User: What surface does this 94-residue minibinder cover on its target, the HTH-type transcriptional repressor RghR?

Target: MTKETFGEYIRRLREERNLPLRKVAAQLDVDTSTLSKVERGERPMSIDYLKPLSQILKIDYKELQVRFLADSINANYGKLEYLEDGLDEVINQIKKNKK

Starting binder: MSIEGESEEERRLRRKYLREIRRMKRRLRRLIREARRRGGEEFTEIGKKLNNVLEELEMLEEYSQDSSFIMDAKDALEQAREFVREFRRLKRRQ

Folding the sequences together gives this model.
Amino acid sequence: MTKETFGEYIRRLREERNLPLRKVAAQLDVDTSTLSKVERGERPMSIDYLKPLSQILKIDYKELQVRFLADSINANYGKLEYLEDGLDEVINQIKKNKK
Amino acid sequence: MSIEGESEEERRLRRKYLREIRRMKRRLRRLIREARRRGGEEFTEIGKKLNNVLEELEMLEEYSQDSSFIMDAKDALEQAREFVREFRRLKRRQ
Repeated sequence: MTKETFGEYIRRLREERNLPLRKVAAQLDVDTSTLSKVERGERPMSIDYLKPLSQILKIDYKELQVRFLADSINANYGKLEYLEDGLDEVINQIKKNKK
Repeated sequence: MSIEGESEEERRLRRKYLREIRRMKRRLRRLIREARRRGGEEFTEIGKKLNNVLEELEMLEEYSQDSSFIMDAKDALEQAREFVREFRRLKRRQ
């Protein structure tokens, strides 16, 4: 496995910006241990933190949301034989609703 | 999470901060016990601060091989030293 997890992605971004774990956790109003667990993949991140996190890390919110969503789907459903078919159905439903 | 390509200097700093963390944890445990014995609002408040940074240092020690360890340990140790100084100031006022 050479692919970066969402938690690893978040850690890399804050490292690049010289943001210590404690300071990012404080700005999110979460315990330092909670953020550490998220970065290690031991705890799912609340979707409520996506927007604040994008602001703290000064990154594109869309990119962050897409990476979070992809990671979550793969982690929860990646072993399902027909995952791709299911995702196609979701996409079709989204397109229908936009008509 | 991997420390691929870490320099000799980075390995030396990692060992240094790990030693400092272990020393600071022992000091914090002693101060937390003293804060509990003294009691009252101010010592209870500083005791909570000391305990929080102790827990952070314990976590950092467990994951001392994380890529962010050097940066996070330096920051946490600085915070710990500040809380230790705050505790000492409170003691002097008694």

Expert: It covers an arginine-rich patch of helices and a connecting loop. On binder helix 2, Glu56 lies against target Arg22 and Thr32, and Met59 against Ser33 and Ser36. In the following binder loop, Tyr63 meets target Arg40, while Asp66, Ser67 and Ser68 face Arg11, Arg14 and Glu15. On binder helix 3, Met71, Asp72, Asp75 and Gln79 follow the target from Asn18 to Arg22.

Every structure and outcome here reflects a computed view of the interface, not a laboratory measurement.

User: With the starting binder as the parent sequence, is combining Glu56Ser, Asp66Gln and Ser67Asn harmful or helpful?

Expert: Very harmful, the prediction suggests. Binder Asp66 forms a salt bridge with target Arg11, which neutral glutamine cannot keep, and Ser67 hydrogen-bonds to target Glu15. The lost charge may matter, but the design has no reliable placement from which to read new contacts.

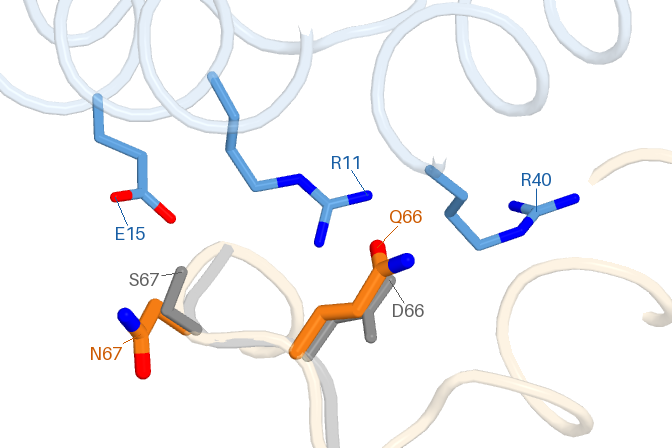
Asp66Gln and Ser67Asn near target Arg11, Glu15 and Arg40, with old side chains gray, new ones orange and target residues blue. Only one of the repeated predictions is pictured each time, with dashes for its possible hydrogen bonds; the text goes by what most predictions agree on, which may be fewer bonds.

User: Would Met1Gln, Met59Glu, Asp72Ser and Gln79Met be a gain or a loss for binding?

Expert: A large predicted loss, with no clear docking. Binder Asp72 and Gln79 hydrogen-bond to the target's Leu21 backbone and Arg22, respectively, and Met59 rests on target serines. Burying a charge at 59 could be costly, though its share is unknown.

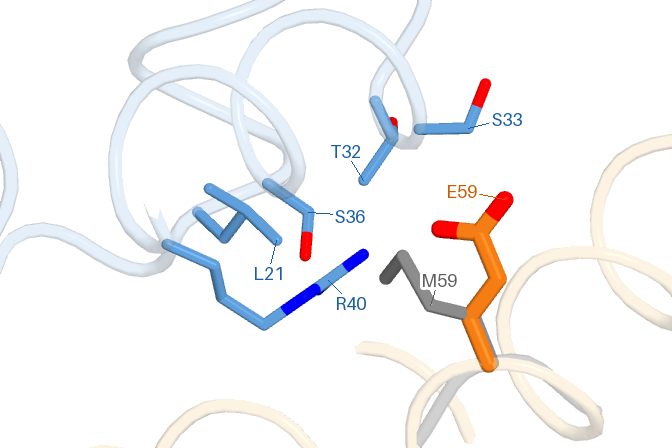
Met59Glu beside target Thr32, Ser33 and Ser36.

User: If Met1His, Met59Tyr, Met71Tyr and Asp75Trp were made, would binding suffer?

Expert: Yes, predicted binding would suffer badly. Rigid rings replace flexible methionines, including binder Met71 against the target loop, and tryptophan removes Asp75's salt bridge to target Arg22. Crowding and lost charge are plausible causes, but no dependable complex emerges to confirm them.

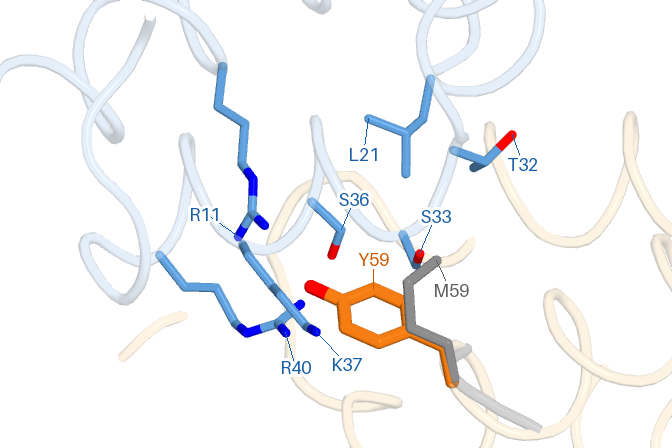
Met59Tyr among target Ser33, Ser36 and Lys37.

User: Is a design with Met1Ser, Glu56Tyr and Ser68Asp harmful or helpful?

Expert: Strongly harmful, as modelled. Binder Met1 only grazes the target, whereas Ser68 hydrogen-bonds to target Arg14 and Glu56 leans on Arg22. Aspartate looks reasonable beside arginines, so the old contacts do not explain this, and the new ones are unresolved.

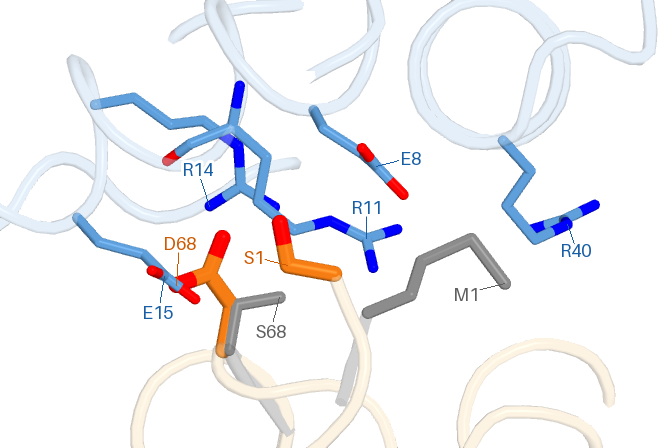
Ser68Asp and Met1Ser with target Glu8, Arg11, Arg14 and Glu15.

User: Would Glu56Asp, Asp75Glu and Gln79Arg be a gain or a loss?

Expert: A steep computed loss, leaving the binder's position uncertain. All the original residues touch target Arg22. The acids keep their charge but change their reach, and Arg79 puts a positive charge where glutamine made a hydrogen bond, so misfit or repulsion may contribute.

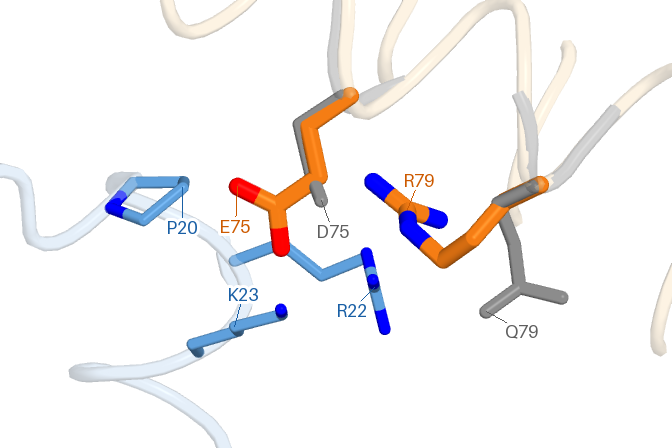
Asp75Glu and Gln79Arg near target Pro20, Arg22 and Lys23.

User: With Tyr63Gln, Asp72Glu, Asp75Ile and Gln79Val, would binding suffer?

Expert: Yes, severely, in a prediction that settles on no arrangement. The binder gives up its ring against target Arg40 and its polar partners for Arg22. Isoleucine and valine probably compensate that arginine's charge poorly.

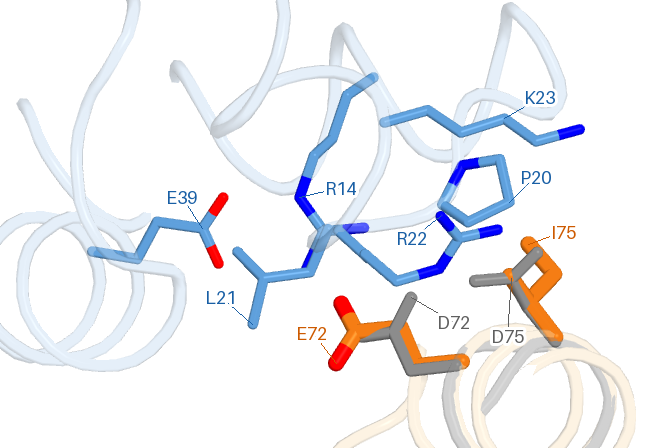
Asp72Glu and Asp75Ile beside target Arg14, Pro20, Leu21 and Arg22.

User: Are Met1Tyr, Glu56Lys, Ser68Glu and Gln79Asp harmful or helpful together?

Expert: Very harmful to predicted binding, with no trustworthy fit. Binder Lys56 could repel target Arg22, which glutamate lay against, and Glu68 may be too long for serine's place beside target Glu15. Neither possibility is tested alone.

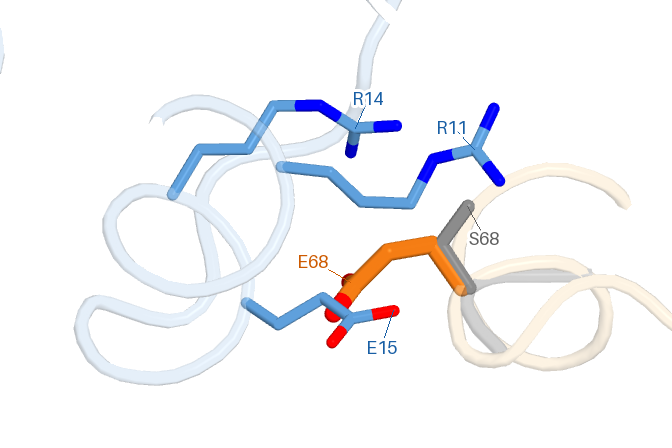
Ser68Glu facing target Arg11, Arg14 and Glu15.

User: Would Glu56Asp, Met59Val and Gln79Arg bring a gain or a loss?

Expert: A heavy loss is predicted, and the new contacts are uncertain. Valine is shorter than methionine and less suited to a helix, so it may not reach target Ser33 and Ser36. Binder Arg79 again risks repelling target Arg22.

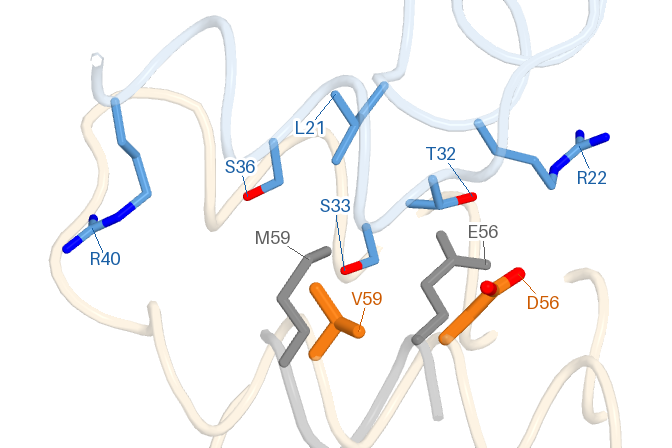
Met59Val and Glu56Asp opposite target Arg22, Thr32, Ser33 and Ser36.

User: If Tyr63Arg, Asp66Asn and Asp75Asn were made, would binding suffer?

Expert: Yes, modelled binding would fall sharply, with no convincing complex. The asparagines keep roughly the aspartates' shape but forfeit salt bridges to target Arg11 and Arg22, while binder Arg63 replaces a ring beside target Arg40. This suggests that charge matching matters here.

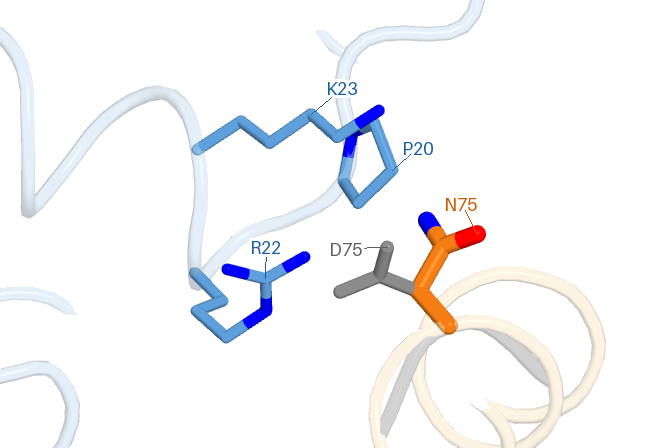
Asp75Asn next to target Pro20, Arg22 and Lys23.

User: Is combining Ser68Asp, Asp72Asn and Gln79Tyr harmful or helpful?

Expert: Helpful, according to the prediction, and this design becomes the parent sequence. Where binder Ser68 hydrogen-bonded to target Arg14, Asp68 forms salt bridges with Arg11 and Arg14, despite the target's nearby Glu15 and Glu39. Binder Asn72 loses the old bridge to Arg14 but keeps the hydrogen bond to the target's Leu21 backbone. Tyr79 rests against target Arg22 without glutamine's hydrogen bond.

In effect, a negative charge moves from 72 to 68. Ser68Asp fared badly earlier with Asp72 present, so moving the charge may work better than doubling it, though other replacements differ too.

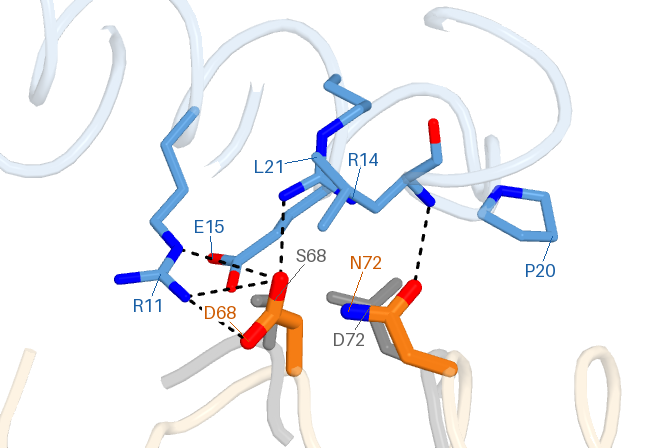
Ser68Asp and Asp72Asn with target Arg11, Arg14, Glu15 and Leu21.

User: Would Asp66Val, Asp68Thr, Asp75Leu and Tyr79Phe be a gain or a loss against this parent sequence?

Expert: A major predicted loss, without a stable answer for where the binder sits. The replaced aspartates pair with target Arg11, Arg14, Arg22 and Lys23. Uncharged side chains presumably leave that basic surface short of partners.

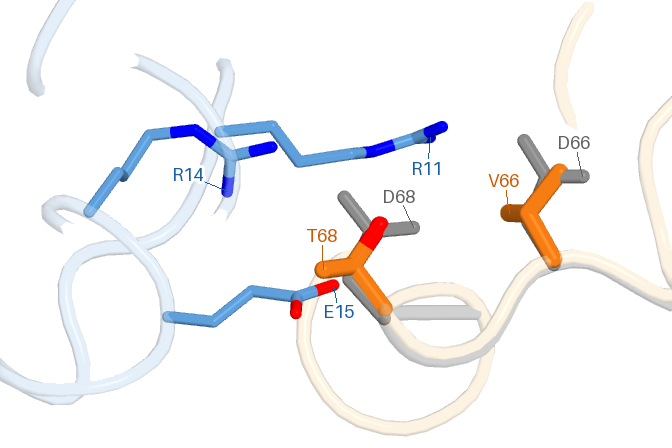
Asp68Thr and Asp66Val near target Arg11, Arg14 and Glu15.

User: With Tyr63Trp, Asp68Arg, Met71Lys and Asn72Ile, would binding suffer?

Expert: Yes, it is expected to suffer greatly, and no reliable docking appears. Binder Arg68 reverses the charge facing target Arg11 and Arg14, Lys71 adds positive charge by the target loop, and Ile72's side chain cannot hydrogen-bond to target Leu21. Any of these could contribute.

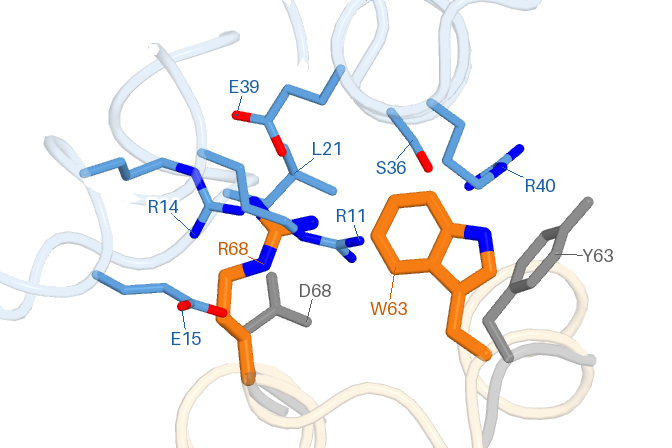
Asp68Arg and Tyr63Trp among target Arg11, Arg14, Glu39 and Arg40.

User: Are Met1Ser, Glu56Phe and Asn72Asp harmful or helpful?

Expert: Very harmful, by the computation, which cannot place the binder with confidence. Phenylalanine replaces the glutamate against target Arg22 and Thr32. Binder Asp72 bonded to target Leu21 in the starting design, but it now accompanies Asp68, and the neighboring acids may conflict.

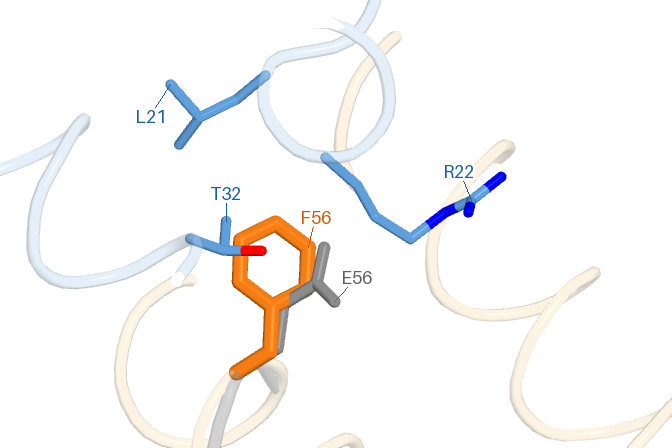
Glu56Phe beside target Leu21, Arg22 and Thr32.

User: Would Met1Ser, Glu56Phe, Met59Ile and Asp68Ser be a gain or a loss?

Expert: A plain loss in predicted binding. Binder Ser68 hydrogen-bonds to target Glu15 but lacks aspartate's bridges to Arg11 and Arg14. Ile59 touches only target Ser33, where methionine also reached Thr32 and Ser36. Phe56 keeps target Thr32 and trades Arg22 for Leu21, while position 1 still makes no lasting contact.

Elsewhere, binder Asp66 no longer lies against target Arg11, and Asp75 loses its bridge to target Lys23. Weaker charge pairing and thinner packing may both count.

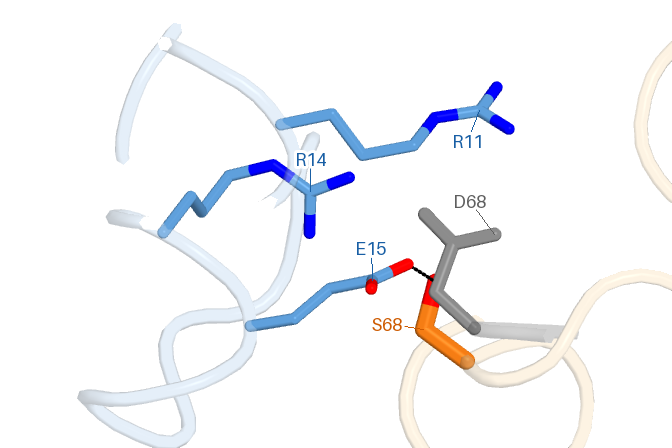
Asp68Ser facing target Arg11, Arg14 and Glu15.

User: If Glu56Trp, Asp68Glu and Asp75Phe were made, would binding suffer?

Expert: Yes, computed binding would drop a long way, with the interface unresolved. Binder Phe75 cannot keep the salt bridges to target Arg22 and Lys23. Glu68 retains its charge but may overshoot the target arginines, and Trp56 adds considerable bulk.

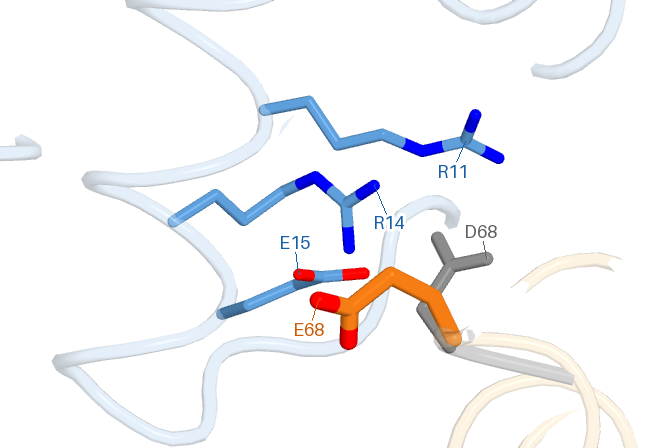
Asp68Glu alongside target Arg11, Arg14 and Glu15.

User: Is a design with Met1Arg, Met71Arg and Asn72Lys harmful or helpful?

Expert: Severely harmful, as predicted, with no credible bound arrangement. Binder Met71 covers target Asn18, Leu19 and Pro20, and Asn72 bonds to the Leu21 backbone. Long positive side chains probably fit poorly there, so close to target Arg14.

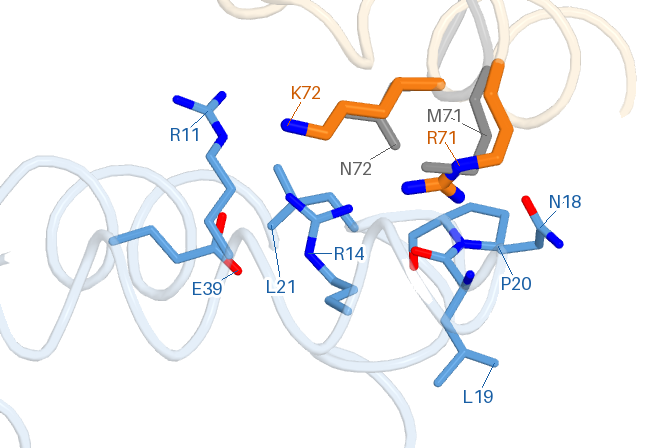
Met71Arg and Asn72Lys near target Arg14, Asn18, Leu19, Pro20 and Leu21.

User: Would Asn52Asp, Glu56Tyr, Glu62Lys and Ala76Ile be a gain or a loss?

Expert: A predicted gain, and all four replacements enter the parent sequence. Binder Asn52 had no lasting contact, but Asp52 hydrogen-bonds to the backbone of target Thr32 and Ser33 and to Ser33's side chain. Aspartate often suits the exposed backbone at a helix's start, which may outweigh the like charge of target Asp31 nearby.

Binder Tyr56 leaves target Arg22 to lie across Leu21, Thr32 and Ser36, while Ile76 reaches Arg22 as alanine did not. Position 62 stays out of steady contact. Binder Glu55 gains a salt bridge to target Lys37, Met59 also touches that lysine, and Tyr63 hydrogen-bonds to target Glu42, although Asp75 loses its Lys23 bridge. The broader interface may explain the gain, but no single replacement can be credited.

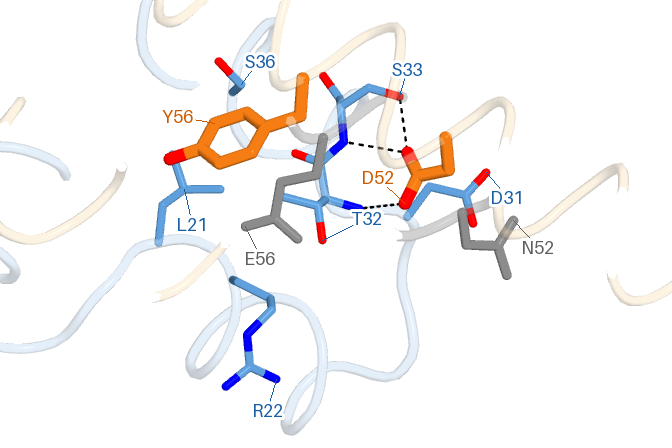
Glu56Tyr and Asn52Asp with target Leu21, Asp31, Thr32, Ser33 and Ser36.

User: With Asp52Asn, Tyr56Glu, Asn72Asp and Tyr79Gln, would binding suffer?

Expert: Yes, predicted binding would suffer greatly, and the placement becomes doubtful. These reversions remove the binder's rings against target Leu21 and Arg22, alter the partner of the Thr32 and Ser33 backbone, and reunite binder Asp72 with Asp68. Residues workable at the start seem to depend on their neighbors.

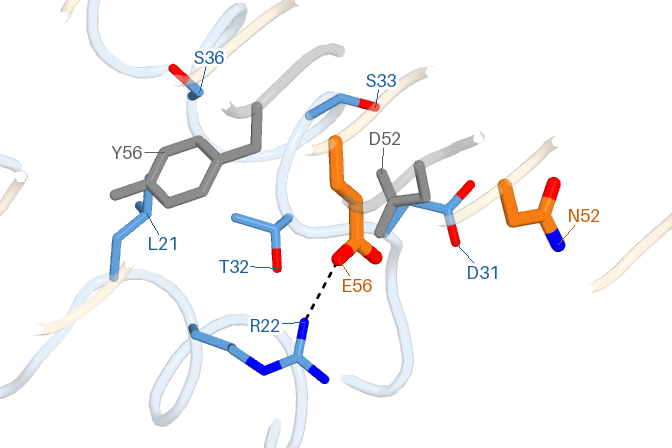
Tyr56Glu and Asp52Asn opposite target Leu21, Arg22, Asp31, Thr32 and Ser33.

User: Which design comes out best overall?

Expert: The one carrying Asn52Asp, Glu56Tyr, Glu62Lys, Ser68Asp, Asp72Asn, Ala76Ile and Gln79Tyr. Its interface is confidently modelled, and it is predicted to bind far better than the starting binder.

Final binder: MSIEGESEEERRLRRKYLREIRRMKRRLRRLIREARRRGGEEFTEIGKKLNDVLEYLEMLEKYSQDSDFIMNAKDILEYAREFVREFRRLKRRQ

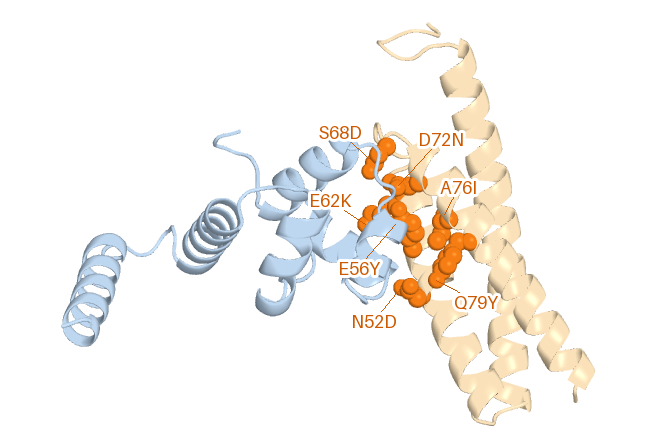
The whole final complex, with the target pale blue, the binder pale orange and side chains that differ from the start as orange spheres.

User: What does this target want from a binder?

Expert: The predictions favor well-placed acids facing its basic residues: binder Asp66 for target Arg11 and Arg40, Asp68 for Arg11 and Arg14, Asp75 for Arg22, and Glu55 for Lys37. They also favor short hydrogen-bonding side chains, with Asp52 and Asn72 reaching the target backbone and Ser67 meeting target Glu15.

For packing, they favor flexible methionines at binder positions 59 and 71, tyrosines at 56 and 63, and Ile76 and Tyr79 against target Arg22.

They disfavor designs that bring positive charge near the target's arginines, replace binder Asp66, Asp75 or either interface methionine, or carry aspartate at both 68 and 72. Because the replacements always come in groups, these preferences are inferences about combinations.